# Side-chain swaps in a minibinder for 4-oxalocrotonate tautomerase

The starting design is a 91-residue minibinder that lies edge to edge with a strand of its target, 4-oxalocrotonate tautomerase from a Candidatus Woesearchaeota archaeon. All structures and binding effects here are model predictions, and experiments might show something different.

Target sequence: MSALLRLSLLRRRRNKMPFVKVDIWEGRSDEEKEKIIKGITDVFVRELKMPKEWVQVLISDNPRSNWGINGEQASKLHPEE

Starting binder sequence: SEDDLEPLRGIRITVALGPPGDPNFPDAPDGTVSVNLEDLRDPEFRRELRRQLRELKKSGKSSFVSPVVLALLVVIYMSRFNFFDDFFLSQ

Here is the predicted structure of the unmutated complex.
Amino acid sequence: MSALLRLSLLRRRRNKMPFVKVDIWEGRSDEEKEKIIKGITDVFVRELKMPKEWVQVLISDNPRSNWGINGEQASKLHPEE
Amino acid sequence: SEDDLEPLRGIRITVALGPPGDPNFPDAPDGTVSVNLEDLRDPEFRRELRRQLRELKKSGKSSFVSPVVLALLVVIYMSRFNFFDDFFLSQ
């Protein structure tokens, strides 16, 4: 069974359309967030032949102090201001 | 090189494929798959991604992995520092 046929079968689960959550550090502009949404949506449309209207992307801004890397807060590792 | 990957820091993508325990996605027992974009810094990770892309292109062999995650990782890998530059409009 080809990967394209498997992807077609995945599309039949319509009550659970693709939902993409993007967790980012706070500070990115609305323009950059728009590029993120469009870029991710284009992956599904171009590579998986999915209708654009099926793709939902949620961007969640997170303070760097909430983000742990190797046991440390990102705000301490990358003190961007 | 690490400066070139700075835009990838602080980005985690999670894709919901279906309900937890869906037998169609044995590699995603909770119904989701996740990737940290800074993992593209690791040459071994990139090498494995290219390997899985080749397997996907050969169609659904038993090494088949979630096509959504692979497609995301492939596009991210190939677009690196232009991930969010209008991928289709700039080509």
């Amino acid at each position: 069974m080809s990967a394209l046929l498997r992807l077609s079968l995945l599309r039949r689960r319509r009550n659970k359309m693709p939902f993409v959550k993007v967790d980012i550090w706070e500070g990115r502009s609305d323009e950059e967030k728009e590029k993120i949404i469009k870029g991710i949506t284009d992956v599904f449309v171009r590579e998986l032949k999915m209708p654009k209207e099926w793709v939902q992307v949620l961007i969640s801004d997170n303070p760097r102090s909430n983000w742990g890397i190797n046991g440390e807060q990102a705000s301490k590792l990358h003190p961007e201001e | 090189s690490e400066d070139d990957l700075e835009p990838l820091r602080g980005i985690r993508i999670t894709v919901a494929l279906g309900p937890p325990g869906d037998p169609n996605f044995p590699d995603a027992p909770d119904g989701t798959v996740s990737v940290n974009l800074e993992d593209l810094r690791d040459p071994e990770f990139r090498r494995e991604l290219r390997r899985q892309l080749r397997e996907l292109k050969k169609s659904g062999k038993s090494s088949f992995v979630s096509p959504v995650v692979l497609a995301l990782l492939v596009v991210i890998y190939m677009s690196r520092f232009n991930f969010f530059d209008d991928f289709f409009l700039s080509q």

The binder's Gly10, Arg12, Thr14 and Ala16 form backbone hydrogen bonds with the target's Trp25, Asp23, Lys21 and Phe19, respectively. Between them, the binder's Ile11, Ile13 and Val15 rest on the target's Ile24, Val22 and Val20. Nearby, the binder's Arg9 lies against the target's Trp25 and His78. Each variant makes swaps in the current lead, the best binder so far, and is compared with it.

1. What does F64E+V75A do, given that neither Phe64, in a binder loop, nor Val75, in its third helix, keeps a steady hold on the target? Predicted binding is about the same, so the starting design remains the lead. The pose shifts, but neither new side chain finds a partner, which suggests that these positions contribute little directly.

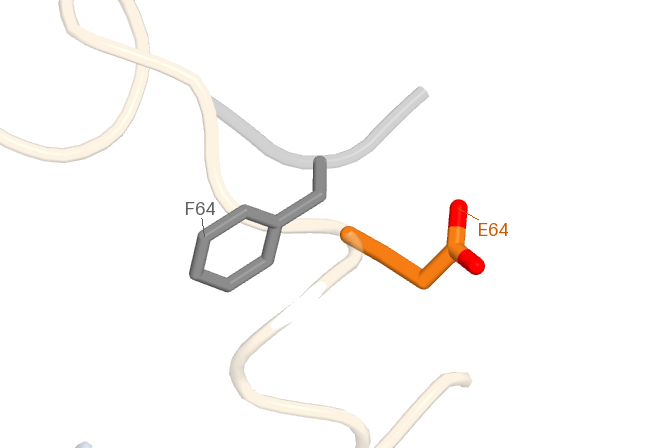
F64E is shown with the old binder laid onto the new pose, the old side chain gray and the new one orange; target residues, blue in these close-ups, are too distant to appear here. The close-ups each come from a single predicted structure, whose polar contacts are dashed; the text counts only contacts that most of the models share.

2. Asn82, in the binder's third helix, has no lasting target contact, so how does N82L fare? It is predicted to bind better and becomes the current lead. Leu82 only grazes the target's Arg28, but the pose shifts: the binder's Leu73 now meets the target's Val43 and Phe44, and its Leu17 meets the target's Pro18. The benefit probably comes from this reseating of nonpolar surfaces.

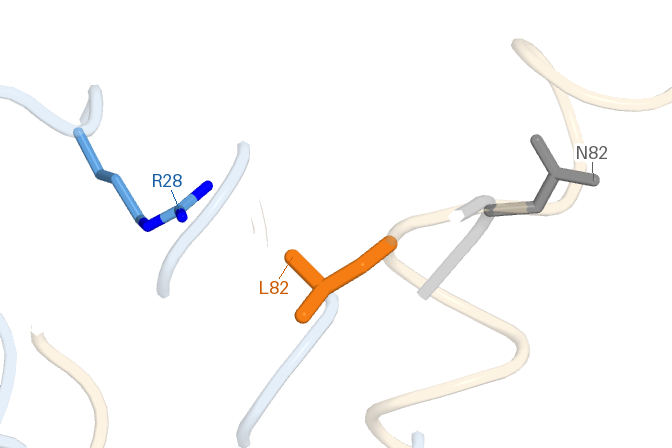
N82L is shown with the target's Arg28, the old binder laid onto the new pose.

3. The binder's loop residue Val65 rests on the target's Met50. Its Tyr77, in the third helix, covers the target's Gly39, Ile40 and Val43 and hydrogen-bonds to the backbone of Lys35. What follows from V65A+Y77R? The predicted effect is negative. Ala65 loses contact, while Arg77 keeps Val43 and forms a salt bridge with the target's Glu47. The pose shifts, and the binder's Leu73 leaves the target's Phe44 and Leu48. The new charge pair apparently cannot repay the lost packing, though either swap could be responsible.

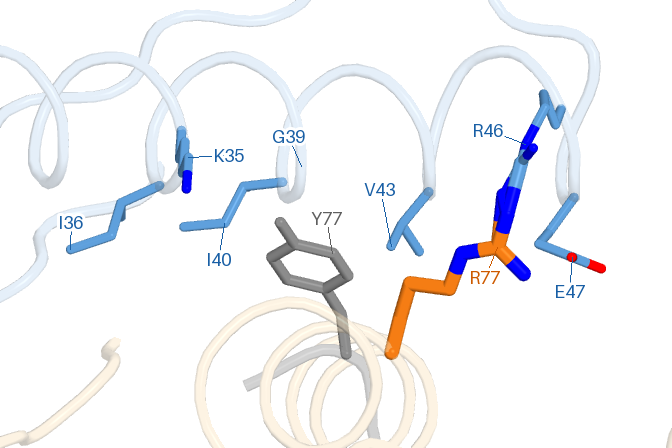
Y77R is shown with target residues including Lys35, Gly39, Ile40, Val43 and Glu47.

4. Val69, in the binder's third helix, just brushes the target's Leu48. Does V69E matter? Predicted binding hardly moves, and the lead stays. Glu69 has no steady partner, and the lost contact was probably too marginal to count.

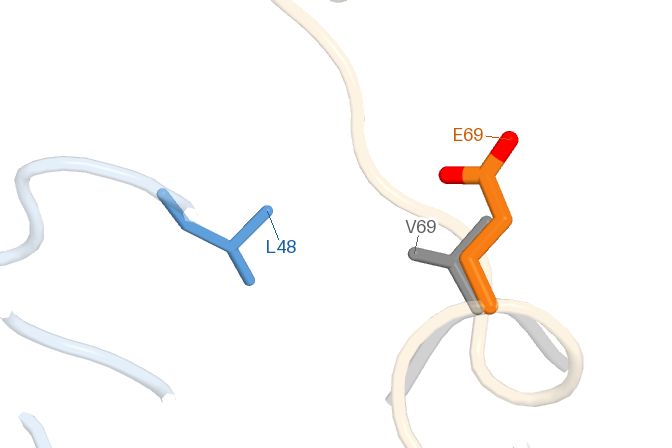
V69E is shown with the target's Leu48.

5. Ile11, on the binder's pairing strand, sits against the target's Ile24. What happens with I11T? The variant is predicted to bind far worse. Thr11 still touches Ile24, but farther along the strand the binder's Gly18 loses its backbone hydrogen bond to the target's Met17, and its Leu17 leaves the target's Pro18. Threonine is branched like isoleucine but smaller and polar, so it may anchor the strand poorly against a nonpolar partner.

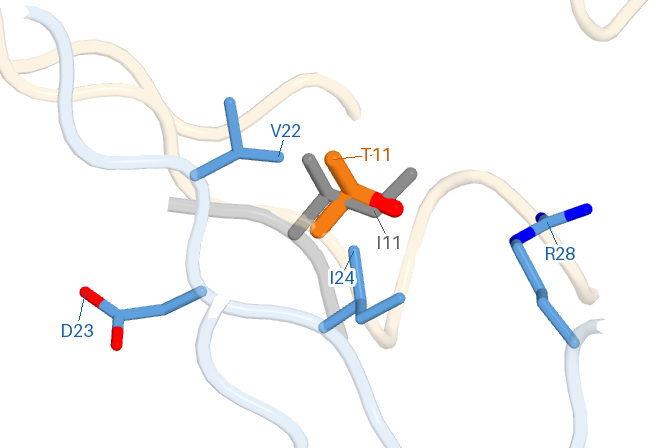
I11T is shown with the target's Val22, Asp23, Ile24 and Arg28.

6. Along the binder's third helix, Leu73 contacts the target's Val43, Phe44, Glu47 and Leu48, Tyr77 spans the target's Lys35 to Val43, and Phe81 lies on its Lys35 and Ile36. How does L73A+Y77I+F81Y compare? Predicted binding is worse. In a shifted pose, Ala73 only skims Val43, Ile77 loses Ile40 and the hydrogen bond to Lys35, and Tyr81 moves to the target's Gly39 and hydrogen-bonds to its Asp42. Reduced nonpolar coverage is a plausible cause, but no single swap can be blamed.

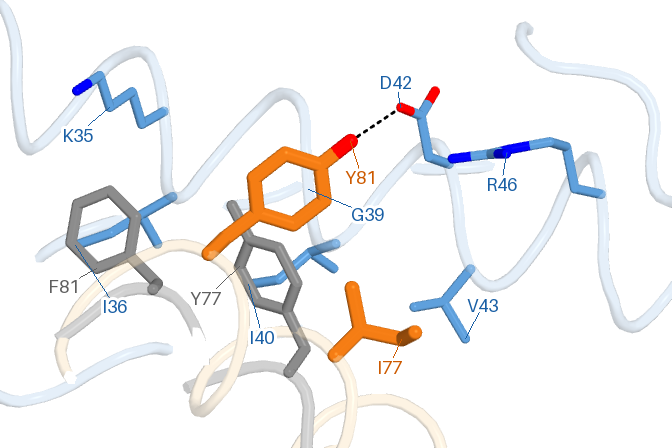
Y77I+F81Y is shown with target residues including Lys35, Ile36, Gly39, Asp42 and Val43.

7. Pro19 and Gly21, in the loop after the binder's pairing strand, have no stable target contacts. What comes of P19D+G21E? The predicted effect is positive, and both swaps enter the current lead. Asp19 settles against the target's Asn15, Glu21 stays free, and the binder's Leu17 gains the target's Met17. Acidic residues may suit this arginine-rich stretch of the target, although no salt bridge appears and the two swaps cannot be separated.

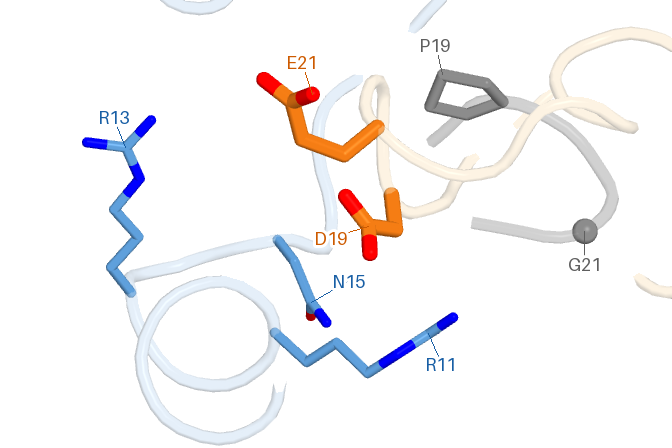
P19D+G21E is shown with the target's Arg11, Arg13 and Asn15, the old binder laid onto the new pose.

8. The binder's loop residue Glu6 lightly touches the target's His78, while its Tyr77 holds the target's helix around Gly39. What is the effect of E6A+Y77R? This variant is predicted to bind worse. Ala6 makes no contact. Arg77 again pairs with the target's Glu47 but gives up Lys35, Gly39 and Ile40, which looks like the more serious loss.

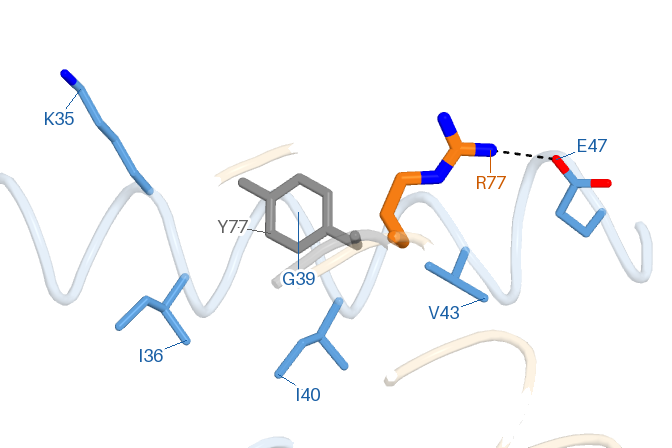
Y77R is shown with the target's Lys35, Ile36, Gly39, Ile40, Val43 and Glu47.

9. Leu53, in the binder's second helix, has no steady target partner, whereas Tyr77 lies across the target's helix. What about L53Y+Y77R? Predicted binding is roughly level, so the lead is unchanged. Arg77 retains only the target's Gly39. Tyr53 grazes the target's Glu47, which forms a salt bridge with the binder's Lys57, and the binder's Ser62 reaches the target's Leu48. These gains may offset the loss at position 77.

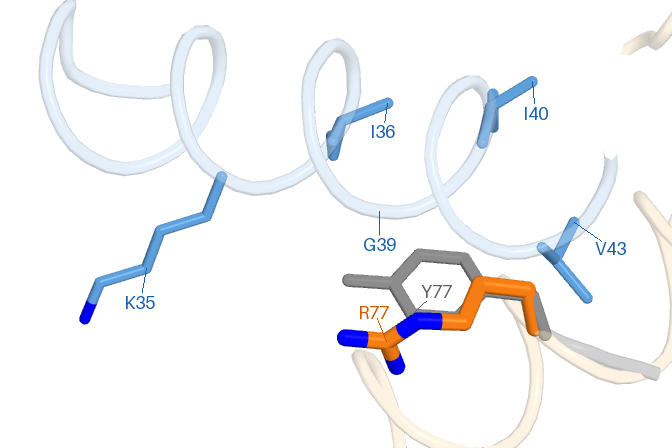
Y77R is shown with the target's Lys35, Ile36, Gly39, Ile40 and Val43.

10. In the current lead, the binder's Val65 rests on the target's Leu48 and Met50. What does V65A do alone? It makes little predicted difference and is not kept. Ala65 retains only a faint touch on Leu48, so this packing seems dispensable. That points toward Y77R as the problem in variant 3.

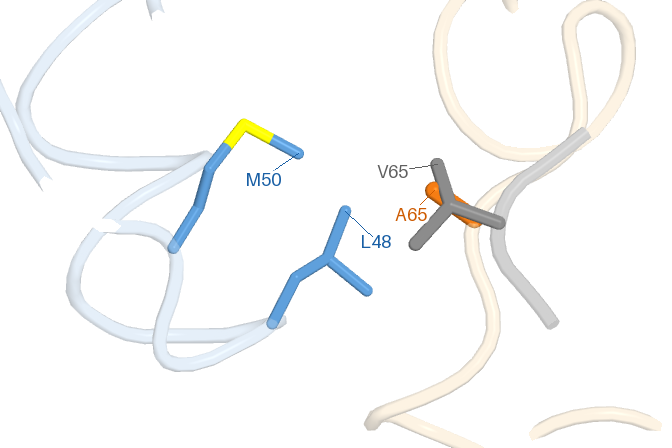
V65A is shown with the target's Leu48 and Met50.

11. The binder's Glu6 brushes the target's His78, and its loop residue Ser62 has no steady contact. Where does E6A+S62P land? Its predicted binding is on a par with the lead, which stays. Ala6 lets go of His78 and Pro62 lies against the target's Leu48. Both changes could be minor, or they could cancel.

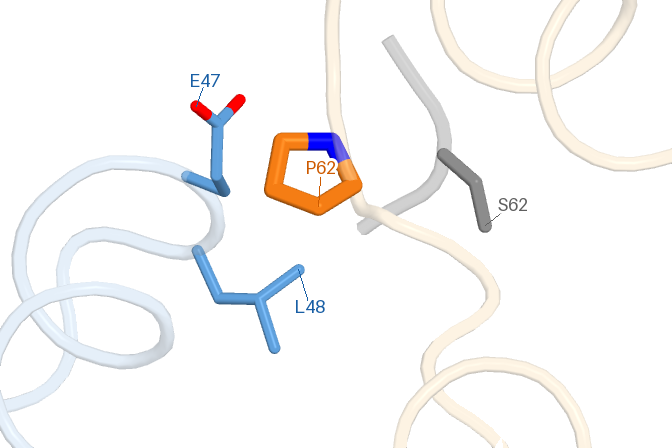
S62P is shown with the target's Glu47 and Leu48.

12. The binder's loop residue Pro20 leans on the target's Met17, and its Tyr77 covers the target's Gly39, Ile40 and Val43. How does P20S+Y77R perform? The predicted effect is strongly negative. Ser20 loses Met17, as do the binder's Leu17 and Gly18. Arg77 forms a salt bridge with the target's Asp42 but comes close to its positively charged Arg46. Proline's rigid ring may steady the end of the strand, so this variant probably weakens two regions at once.

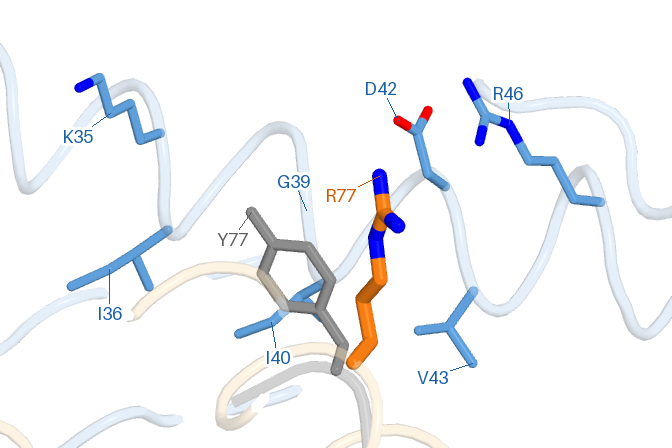
Y77R is shown with target residues including Gly39, Asp42, Val43 and Arg46.

13. What does Y77R do by itself, replacing the binder ring that packs on the target's helix and hydrogen-bonds to its Lys35 backbone? It is predicted to bind worse. The pose shifts, and Arg77 packs only on the target's Val43, with the like charge of Arg46 nearby. Glycine has no side chain, so the target's Gly39 leaves a shallow surface that likely suits a flat ring better than a flexible, charged chain.

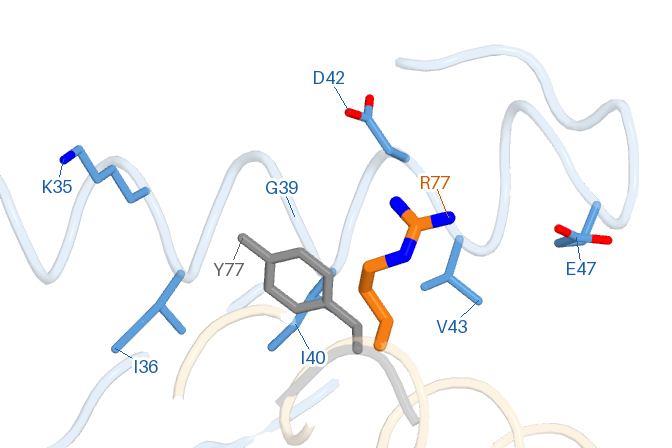
Y77R is shown with target residues including Lys35, Gly39, Ile40, Val43 and Glu47.

14. The binder's Glu6 has only a glancing contact with the target's His78. What is the result of E6A alone? Predicted binding is essentially unchanged, and the lead stands. The contact disappears at no evident cost, consistent with Y77R causing the decline in variant 8.

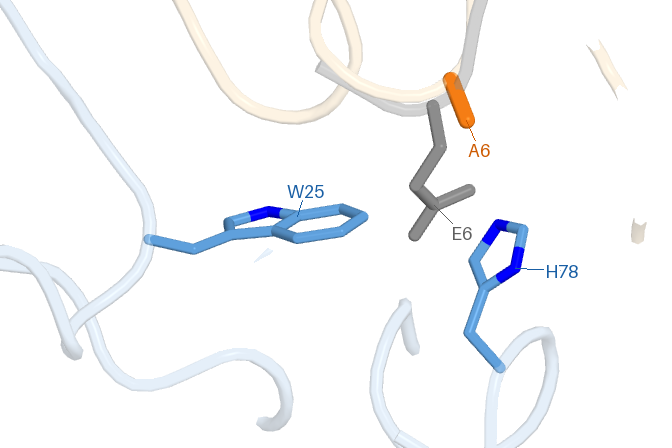
E6A is shown with the target's Trp25 and His78.

15. The binder's Phe81 now packs against the target's Glu32, Lys35 and Ile36, while its Glu6 skims the target's His78. What does E6A+F81L bring? The predicted effect is neutral, and neither swap is adopted here. Ala6 is again free, and Leu81 loses Glu32 but keeps Lys35 and Ile36. A sizeable nonpolar side chain seems sufficient, even without a ring.

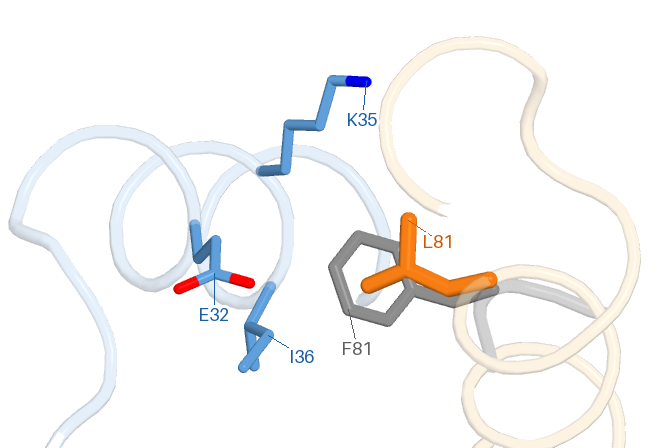
F81L is shown with the target's Glu32, Lys35 and Ile36.

16. The binder's Asp19 touches the target's Asn15, and its Phe81 covers the target's Glu32, Lys35 and Ile36. How does D19P+F81E turn out? Predicted binding is worse. Neither new residue holds a contact, and the binder's Leu17 and Pro20 both leave the target's Met17. The variant undoes part of variant 7 and puts a charge where nonpolar packing was, and either could explain the decline.

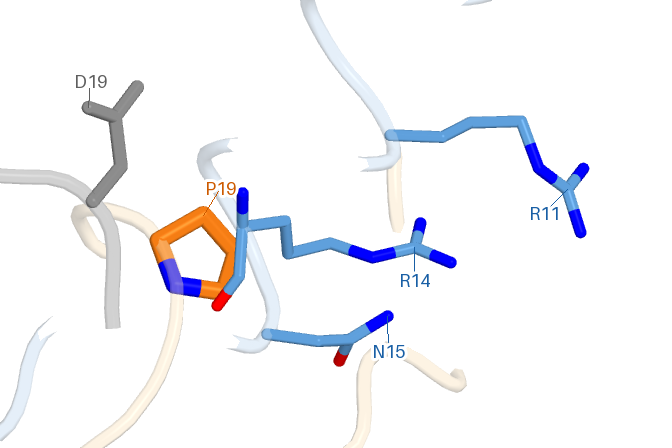
D19P is shown with the target's Arg11, Arg14 and Asn15.

17. The binder's Ile11 rests on the target's Ile24, and its Tyr77 on the target's helix. What follows from I11S+Y77E? The variant is predicted to bind far worse. Ser11 makes only faint contacts with the target's Asp23, Ile24 and Trp67. Glu77 forms a salt bridge with the target's Arg46 but loses Ile40 and the hydrogen bond to Lys35. The result fits the earlier cost of a small polar residue at position 11, though both swaps may contribute.

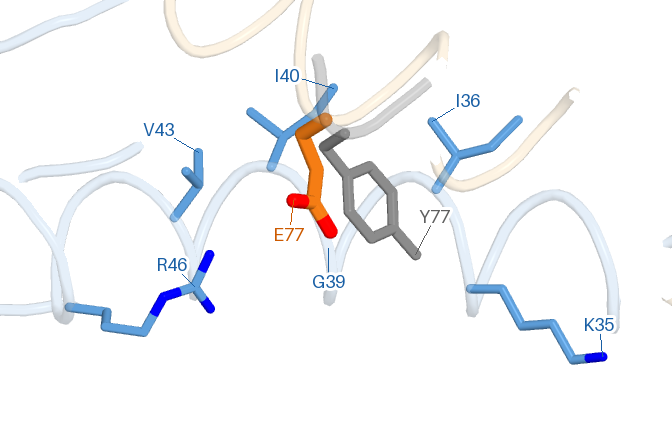
Y77E is shown with target residues including Lys35, Gly39, Ile40, Val43 and Arg46.

18. The binder's Ser62 has no regular contact with the target, so what does S62P do alone? Predicted binding stays about level, and so the lead is retained. Pro62 meets the target's Leu48, but this small nonpolar contact appears insufficient on its own.

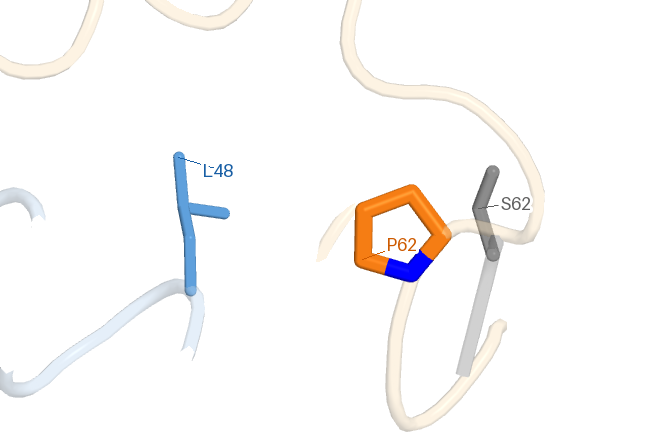
S62P is shown with the target's Leu48.

19. The binder's Glu6 grazes the target's His78, while its Leu53 and Ser62 lack steady partners. What does E6A+L53Y+S62P do? It is predicted to bind better and becomes the current lead. Ala6 is free, Pro62 lies on the target's Leu48, and Tyr53 brushes the target's Glu47, which forms a salt bridge with the binder's Lys57. Because E6A+S62P was neutral, L53Y makes the difference in this background, perhaps by helping position the second helix. The salt bridge is no guarantee, since it also appeared in variant 6.

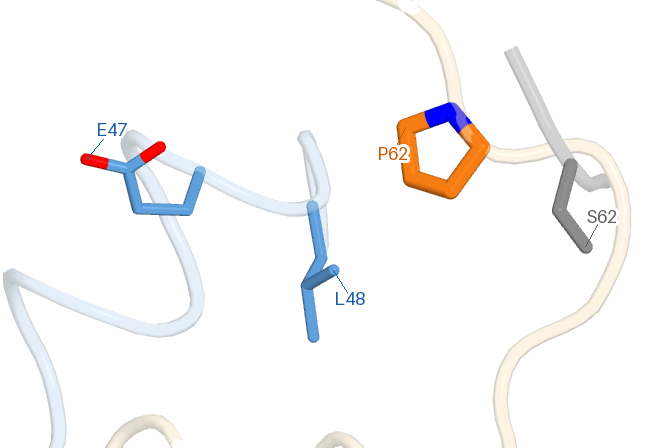
S62P is shown with the target's Glu47 and Leu48.

The best design overall is variant 19, which carries E6A+P19D+G21E+L53Y+S62P+N82L. It is predicted to bind far better than the starting design, with a confidently modelled interface.

Final binder sequence: SEDDLAPLRGIRITVALGDPEDPNFPDAPDGTVSVNLEDLRDPEFRRELRRQYRELKKSGKPSFVSPVVLALLVVIYMSRFLFFDDFFLSQ

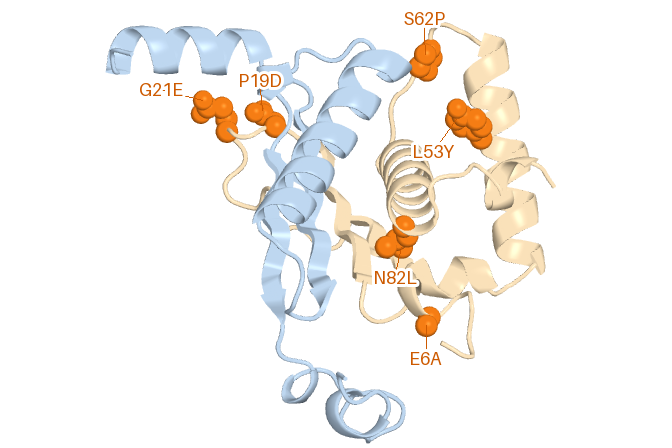
The whole final complex is shown with the target pale blue, the binder pale orange and the side chains that differ from the start as orange spheres.

Against this target, the predictions favor a binder strand that pairs with the target's backbone from Met17 to Trp25 and presents nonpolar side chains to its Val20, Val22 and Ile24. The binder's Ile11 is especially sensitive, and small polar replacements are best avoided. At the strand's far end, the favored designs keep the binder's Leu17 and Pro20 on the target's Met17, with acidic residues at binder positions 19 and 21.

On the target's helix, the predictions favor broad nonpolar coverage: the binder's Leu73 over Val43, Phe44 and Leu48, its Tyr77 over Gly39 and Val43 with a hydrogen bond to the Lys35 backbone, and phenylalanine or leucine at binder position 81 against Lys35 and Ile36. Leucine is preferred to asparagine at binder position 82, and Tyr53 helps in the company of Ala6 and Pro62, while positions 6, 65 and 69 tolerated the swaps tried. Trading this packing for charge is disfavored: no variant with a charged residue at binder position 77 is predicted to bind better, even when it forms a salt bridge.